# Changing the interface of a nanobody against a Demequina protein

The target was a cysteine-rich secretory protein family protein from Demequina, or possibly one domain of it.

Target sequence: MLRRLAGLVATAALLAGCSSTPPPPDELAQEMFDLANEERVAQGVEPVEWSDCLEEKAADRAEPFIDDPDLEHETLMSSCHEGAKAGENLARSNLSAAEVVEAWMNSAGHRANLLDADFTIGAVTCVLADPGPEGEDSGMRACSFLYEGESPE

Starting nanobody (VHH) sequence: EVQLVESGGGLVQPGGSLRLSCAASGVTSNPVALGWFRQAPGKGREFVATHFVRGDTVRTNYADSVKGRFTISRDNAGNSVYLQMNSLRAEDTAVYYCLFLVREGPPKPRYRAYWGQGTQVTVSS

Folding the sequences together gives this model.
Amino acid sequence: MLRRLAGLVATAALLAGCSSTPPPPDELAQEMFDLANEERVAQGVEPVEWSDCLEEKAADRAEPFIDDPDLEHETLMSSCHEGAKAGENLARSNLSAAEVVEAWMNSAGHRANLLDADFTIGAVTCVLADPGPEGEDSGMRACSFLYEGESPE
Amino acid sequence: EVQLVESGGGLVQPGGSLRLSCAASGVTSNPVALGWFRQAPGKGREFVATHFVRGDTVRTNYADSVKGRFTISRDNAGNSVYLQMNSLRAEDTAVYYCLFLVREGPPKPRYRAYWGQGTQVTVSS
């Protein structure tokens, strides 16, 4: 029932030099959600609906990674649709939304969540990660994409 | 209230053609994706075709079973989507549903999927 996925996205942008700074976390999250649904539909899977409940839970899932890139993935329990199948894709990177979604599609576990037809709702929350000594935006983002299906009967 | 209405279904012989239309009302922003899915009796809903517009980029995707026979298109306003179905086969028999994927906002944009009520296509001799 529960899926546990650890999503670490390598920081490829450092090898490509100084590319543009990623968008603010809220814009990044919305772009990731949009692109994931575009990919679901392109692969013949119905899009998920945004869930305000999952948005709050995704914030809780992303926050531990702000200062700790190696924090282990905690067991995911459904919390918005009681007893439902749940999934999570995590990312910690300075990549664009398109690059993160592409990386998820190239990772078997992340791709399985992203394309799972049993999921009906989803949400993404991103937060600033690795802030500078004065709290400066380093360009690093920690994001959690949560999915849930329907409660079993 | 957003409503999608499919039309153009019917009974047709194998090898024939049909053109499905889907008209949207109540949509307040341009859809980011338009598509067609179908459901045959006793089966799950199956992907047929999608049309994505993202900035200047346009992507069109088809299920392998319909490539070369079906063509998805839309009007310039984005309020209608069409499916031209040629060389129809018995296995194309299904209820066809259109999909509009709309990004709604502000203040906090939400991604919303709208489905039509379906139109029956029956391919039988």

Residues are numbered sequentially along each chain, not by an antibody scheme. All structures and binding outcomes here were computed rather than measured.

The site comprised an acidic helix, carrying target Asp34, Glu38 and the hydrophobic Val41, and the stretch that followed it. Binder Thr50 and Phe52 in CDR2, with Leu99, Leu101 and Tyr111 in CDR3, lay against this helix and nearby target Pro47. Binder Arg103, Lys108 and Arg110 paired with target carboxylates, while framework residues covered target Gly44 and Glu46. Each variant was made from, and compared with, the best design so far, called the baseline.

## Variant 1: Arg110Phe

In the model, Arg110Phe probably made no difference to binding. The arginine had rested on target Trp50 and formed salt bridges with Asp52 and Glu55. Phenylalanine instead met target Gln30 and Asp34, with a backbone hydrogen bond to the latter. Binder Arg103 lost its salt bridge while Asn61 gained a hydrogen bond, so gains may have offset losses. The baseline stayed.

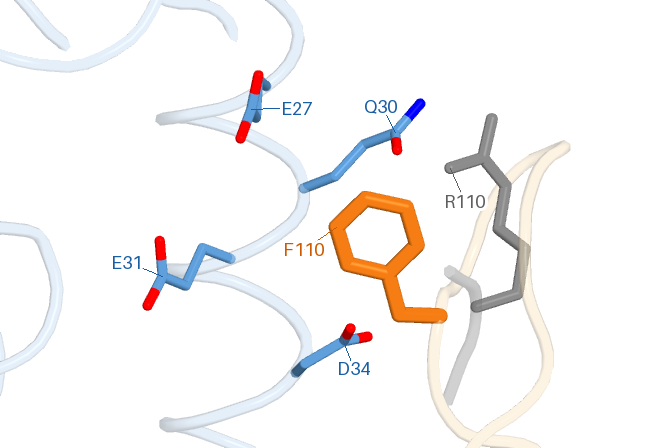
Arg110Phe, with the old binder laid onto the new pose, shows the old side chain in gray, the new in orange, and target Gln30 and Asp34 among the residues in blue. Dashes in these pictures mark polar contacts in a single prediction; the text goes by what most predictions agree on, which may be fewer bonds.

## Variant 2: Arg110Ile

With Arg110Ile, the binder was expected to bind less tightly, and the change was dropped. No reliable pose emerged. Isoleucine cannot form arginine's salt bridges, but neither can phenylalanine, so lost charge alone did not explain the result.

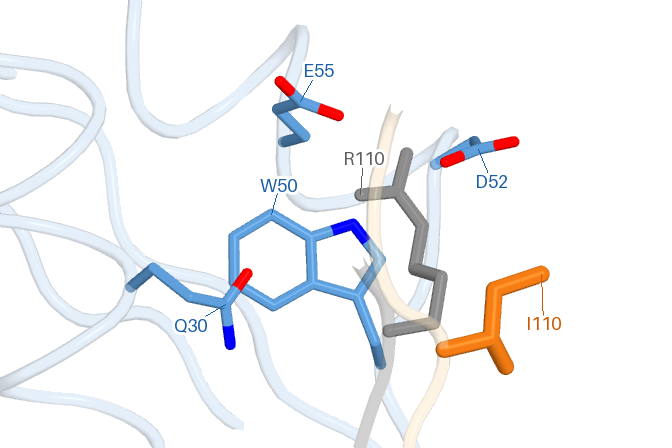
Arg110Ile is shown with target Gln30, Trp50, Asp52 and Glu55.

## Variant 3: Leu99Tyr

Leu99Tyr was predicted to weaken binding to the target. Leucine had made a hydrophobic contact with target Val41, whereas the variant could not be placed with confidence. A larger ring with a polar tip may have fitted poorly there, and leucine was retained.

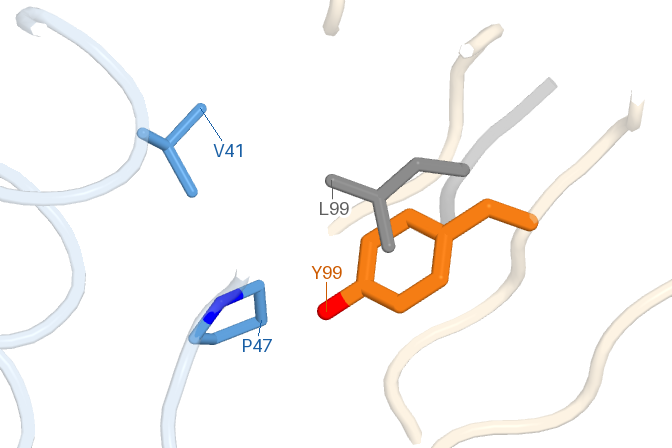
Leu99Tyr is shown beside target Val41 and Pro47.

## Variant 4: Phe52Tyr

Phe52Tyr probably impaired binding, according to the prediction, and was set aside. The CDR2 phenylalanine had lain against target Glu38. Tyrosine adds only a hydroxyl, which might have crowded the helix or lacked a partner, but the new pose was too uncertain to tell.

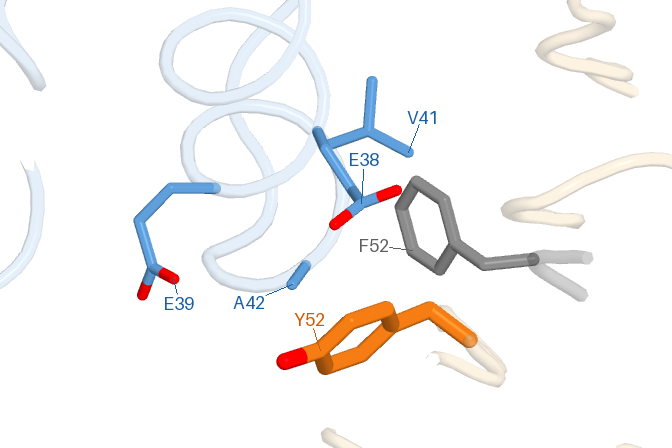
Phe52Tyr appears with target Glu38, Glu39, Val41 and Ala42.

## Variant 5: Arg110Tyr

With Arg110Tyr, the binder was expected to bind less tightly, so arginine stayed. No dependable arrangement replaced the contacts with target Trp50, Asp52 and Glu55. Since phenylalanine had been tolerated, the hydroxyl was a plausible cause, though the contacts did not show how.

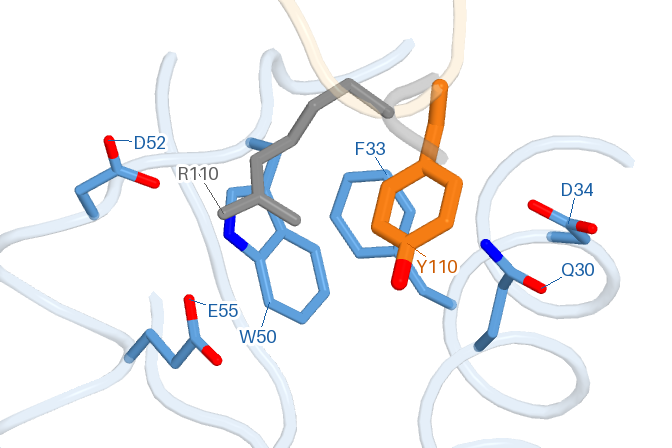
Arg110Tyr is shown among target residues including Phe33, Trp50, Asp52 and Glu55.

## Variant 6: Phe52Lys

Phe52Lys weakened predicted binding and was discarded. Lysine might in principle have paired with target Glu38, which the ring had touched, but no convincing pose formed. Together with the tyrosine result, this suggested that the position preferred a nonpolar side chain despite its acidic neighbor.

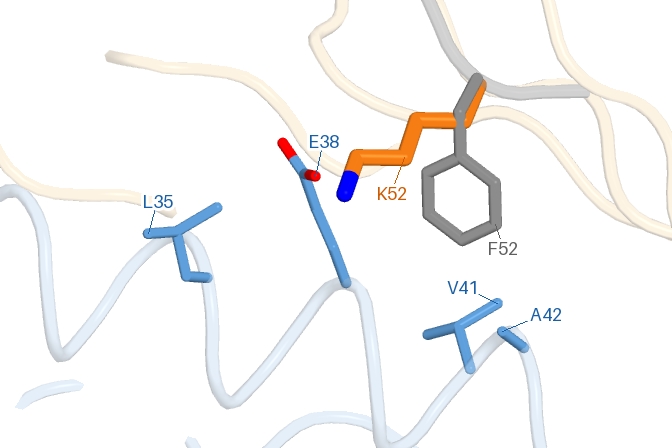
Phe52Lys, laid onto the earlier pose, is shown with target Leu35, Glu38, Val41 and Ala42.

## Variant 7: Leu101Gln

Leu101Gln probably impaired binding in the model. Leucine had rested against target Pro47, and the variant had no well-defined pose. A polar amide presumably suited the proline's hydrocarbon ring less well, and the baseline was kept.

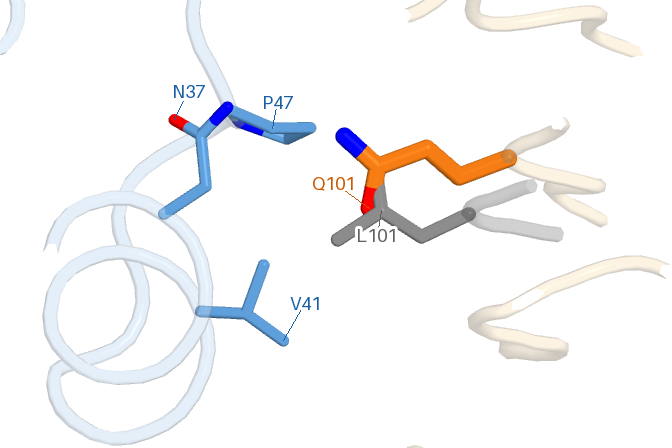
Leu101Gln appears beside target Asn37, Val41 and Pro47.

## Variant 8: Tyr111Leu

With Tyr111Leu, the binder was expected to bind more tightly, and this became the baseline. Tyrosine had spanned target Phe33, Asp34 and Asn37. Leucine settled against Asp34 and hydrogen-bonded to it through the backbone, while binder Val32 reached target Glu38. The smaller side chain may have let CDR3 seat better, although binder Arg54 lost its contact with target Leu35, and binder Ala113 its hydrogen bond to target Glu49.

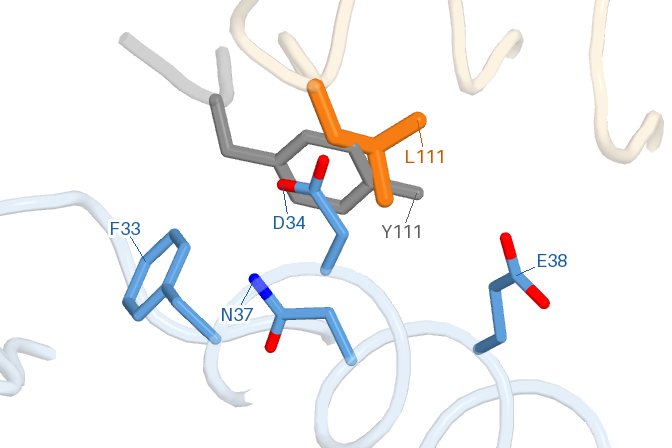
Tyr111Leu is shown with target Phe33, Asp34, Asn37 and Glu38.

## Variant 9: Arg110Val

Arg110Val was predicted to strengthen binding and was carried forward. In the Leu111 baseline, the arginine lay against target Gln30 without its original salt bridges. Valine kept that contact, and binder Lys108 gained one with target Glu27. Arginine was perhaps now easier to replace, which could explain the contrast with the chemically similar isoleucine.

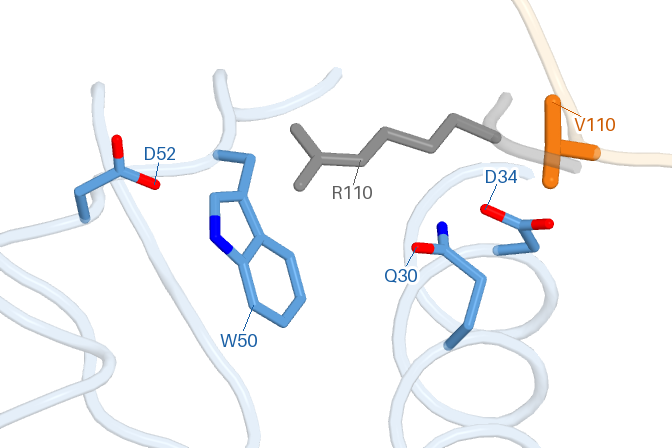
Arg110Val is shown with target Gln30, Asp34, Trp50 and Asp52.

## Variant 10: Val32Tyr + Leu101Phe + Pro109Tyr

Val32Tyr + Leu101Phe + Pro109Tyr probably impaired binding severely, as modelled, and was rejected. In the baseline, binder Val32 had contacted target Glu38, Leu101 had met target Val41, and Pro109 had grazed target Asp34. The added aromatic bulk may have prevented a close fit, but no trustworthy pose resulted and no single change could be blamed.

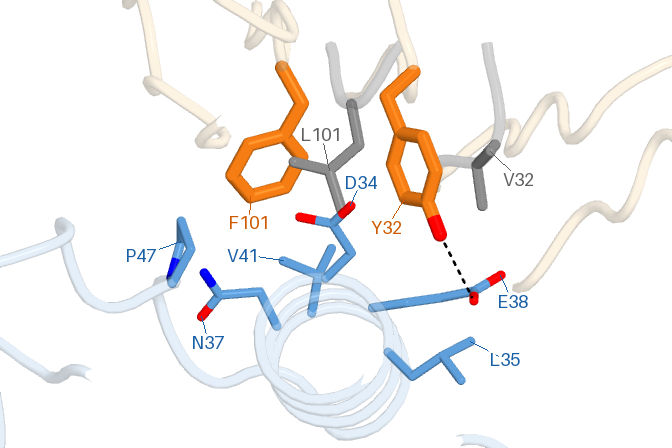
Leu101Phe and Val32Tyr appear with target residues including Glu38, Val41 and Pro47.

## Variant 11: Leu101Asn

With Leu101Asn, the binder was expected to bind far less tightly, so leucine remained. Its contact with target Val41 gave way to an uncertain pose. Asparagine, like glutamine, is polar, which supported the inference that this position needed a hydrophobic surface.

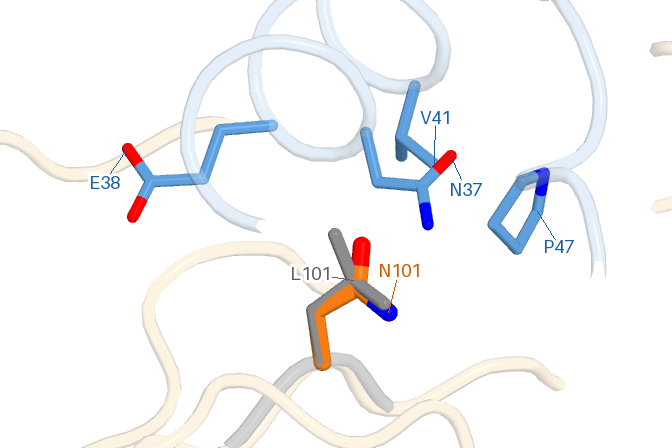
Leu101Asn, superimposed on the earlier pose, is shown with target Asn37, Glu38, Val41 and Pro47.

## Variant 12: Phe52Val

Phe52Val strengthened predicted binding and entered the baseline. Phenylalanine had touched target Glu38 and Ala42, whereas valine met the nonpolar pair Val41 and Ala42. Binder Thr50 gained a hydrogen bond to the backbone of target Val41, and binder Arg59 a salt bridge with target Glu39. A smaller, still hydrophobic residue apparently let CDR2 fit the helix more closely.

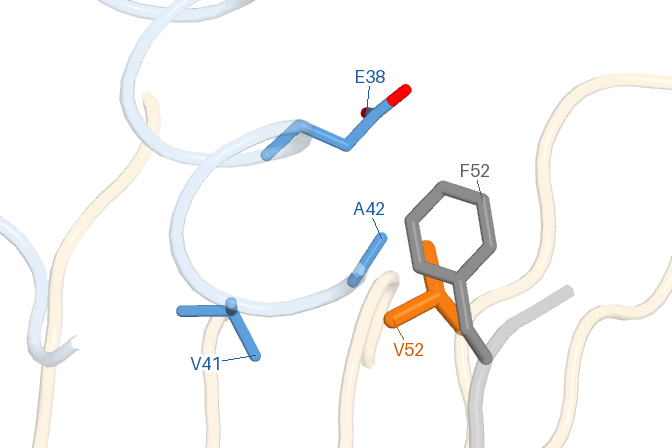
Phe52Val is shown beside target Glu38, Val41 and Ala42.

## Variant 13: Lys108Tyr

In the model, Lys108Tyr probably impaired binding greatly, and it was dropped. Lysine had only brushed target Asp26 and Glu27, while tyrosine lay against Gln30. These contacts did not explain so large a loss, though weaker attraction to the acidic surface may have contributed.

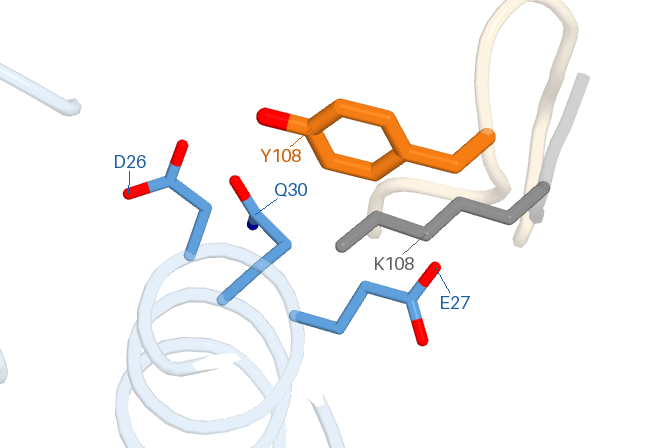
Lys108Tyr appears with target Asp26, Glu27 and Gln30.

## Variant 14: Arg59Asn

With Arg59Asn, the binder was expected to bind less tightly. The short, neutral asparagine lost the salt bridge to target Glu39 and found no lasting partner. Binder Thr50 also lost its hydrogen bond to target Val41, and Val52 its contact with that residue. Arginine, which was retained, seemed to steady this part of CDR2.

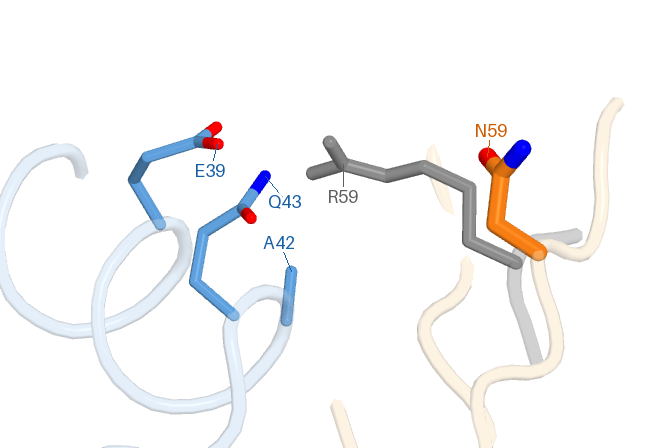
Arg59Asn is shown with target Glu39, Ala42 and Gln43.

## Variant 15: Arg59Met + Leu101Trp + Leu111Tyr

Arg59Met + Leu101Trp + Leu111Tyr was predicted to weaken binding sharply and was not kept. Methionine gave up the salt bridge to target Glu39. Tryptophan extended beyond target Val41 and Pro47 to Asn37 and Glu38, while tyrosine exchanged target Glu38 for Phe33 and still hydrogen-bonded to Asp34. Among other losses, binder Arg54 no longer paired with target Glu38. Broader aromatic contact apparently did not compensate, although the changes' separate effects were unknown.

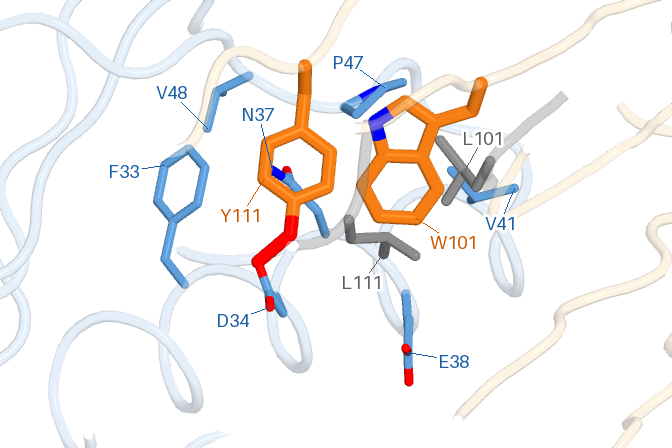
Leu101Trp and Leu111Tyr appear with target residues including Phe33, Asp34, Val41 and Pro47.

## Variant 16: Thr50Phe

Thr50Phe probably impaired binding by a wide margin in the prediction, and threonine stayed. Phenylalanine still touched target Val41 but had no hydroxyl to bond with its backbone. Binder Val52 and Leu99 lost contact with Val41, and binder Phe37 with target Gly44, as though the ring had wedged the surfaces apart. A new salt bridge from binder Lys108 to target Glu55 was not enough.

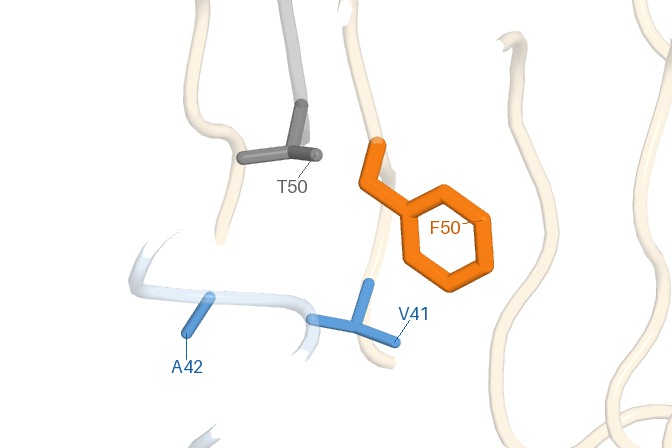
Thr50Phe is shown beside target Val41 and Ala42.

## Variant 17: Val32His + Val102Ile + Val110Arg

With Val32His + Val102Ile + Val110Arg, the binder was expected to bind more tightly, and all were adopted. In CDR1, histidine kept valine's contact with target Glu38 and added a hydrogen bond. The restored Arg110 hydrogen-bonded to target Gln30, which valine had merely touched, and reached the rings of Phe33 and Trp50. Binder Lys108 paired with target Glu55, while position 102 made no stable contact before or after. The new polar contacts plausibly helped, but no change was tested alone.

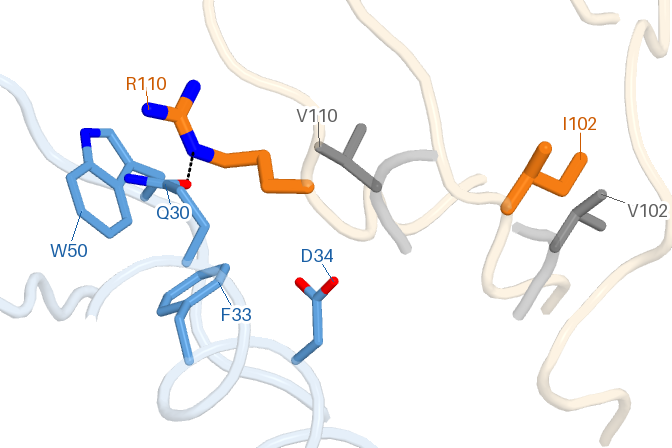
Val110Arg and Val102Ile are shown with target Gln30, Phe33, Asp34 and Trp50.

## Variant 18: Lys108Tyr

Lys108Tyr left predicted binding about unchanged on this baseline and was not adopted. Lysine had touched target Gln30 and formed a salt bridge with Glu55, whereas tyrosine had no steady partner. Binder Leu101 gained a contact with target Glu38 as Val52 lost one. The contacts did not explain why a previously costly change was now tolerated.

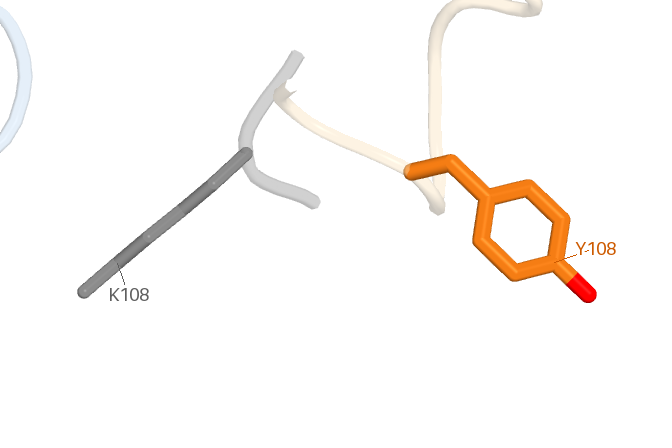
Lys108Tyr is shown with the old binder laid onto the new pose and no target residue near enough to draw.

## What the target wants from a binder

The best design was variant 17, which differed from the start by Val32His + Phe52Val + Val102Ile + Tyr111Leu. It was predicted to bind far better than the starting nanobody, with a confidently modelled interface.

Final sequence: EVQLVESGGGLVQPGGSLRLSCAASGVTSNPHALGWFRQAPGKGREFVATHVVRGDTVRTNYADSVKGRFTISRDNAGNSVYLQMNSLRAEDTAVYYCLFLIREGPPKPRLRAYWGQGTQVTVSS

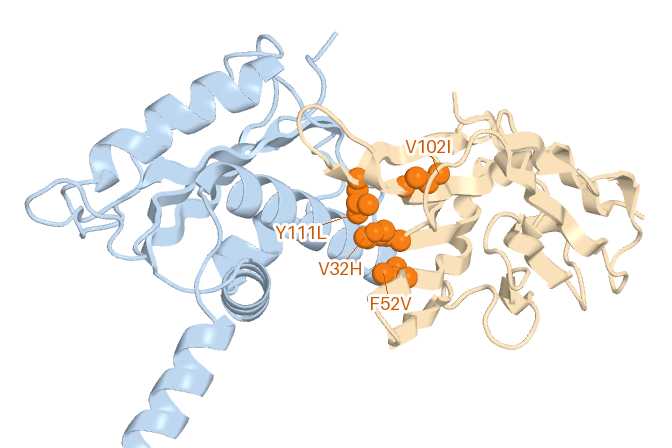
The final complex shows the target in pale blue and the binder in pale orange, with side chains that differ from the start as orange spheres.

The predictions favored modestly sized side chains around target Val41: threonine at binder position 50 to bond with the backbone, valine at 52, and leucines at 99 and 101, which also covered target Pro47. Next to this core, framework Phe37, Arg45, Phe47 and Trp115 held the target loop from Gly44 to Glu46, though none was varied.

Around the core, the predictions favored partners for the helix's acidic groups. Binder Arg59 paired with target Glu39, His32 and Arg54 with target Glu38, and Arg103 and the Leu111 backbone with target Asp34. Arg110 and Lys108 served in the final design, but preferences at both positions depended on the surrounding sequence.

The predictions argued against aromatic bulk at binder positions 50 and 99, tyrosine or lysine at 52, polar amides at 101, and removal of Arg59. Both variants that introduced several aromatic residues together also fared much worse. Overall, they favored a close-fitting, largely aliphatic center bordered by hydrogen bonds and well-placed positive charges.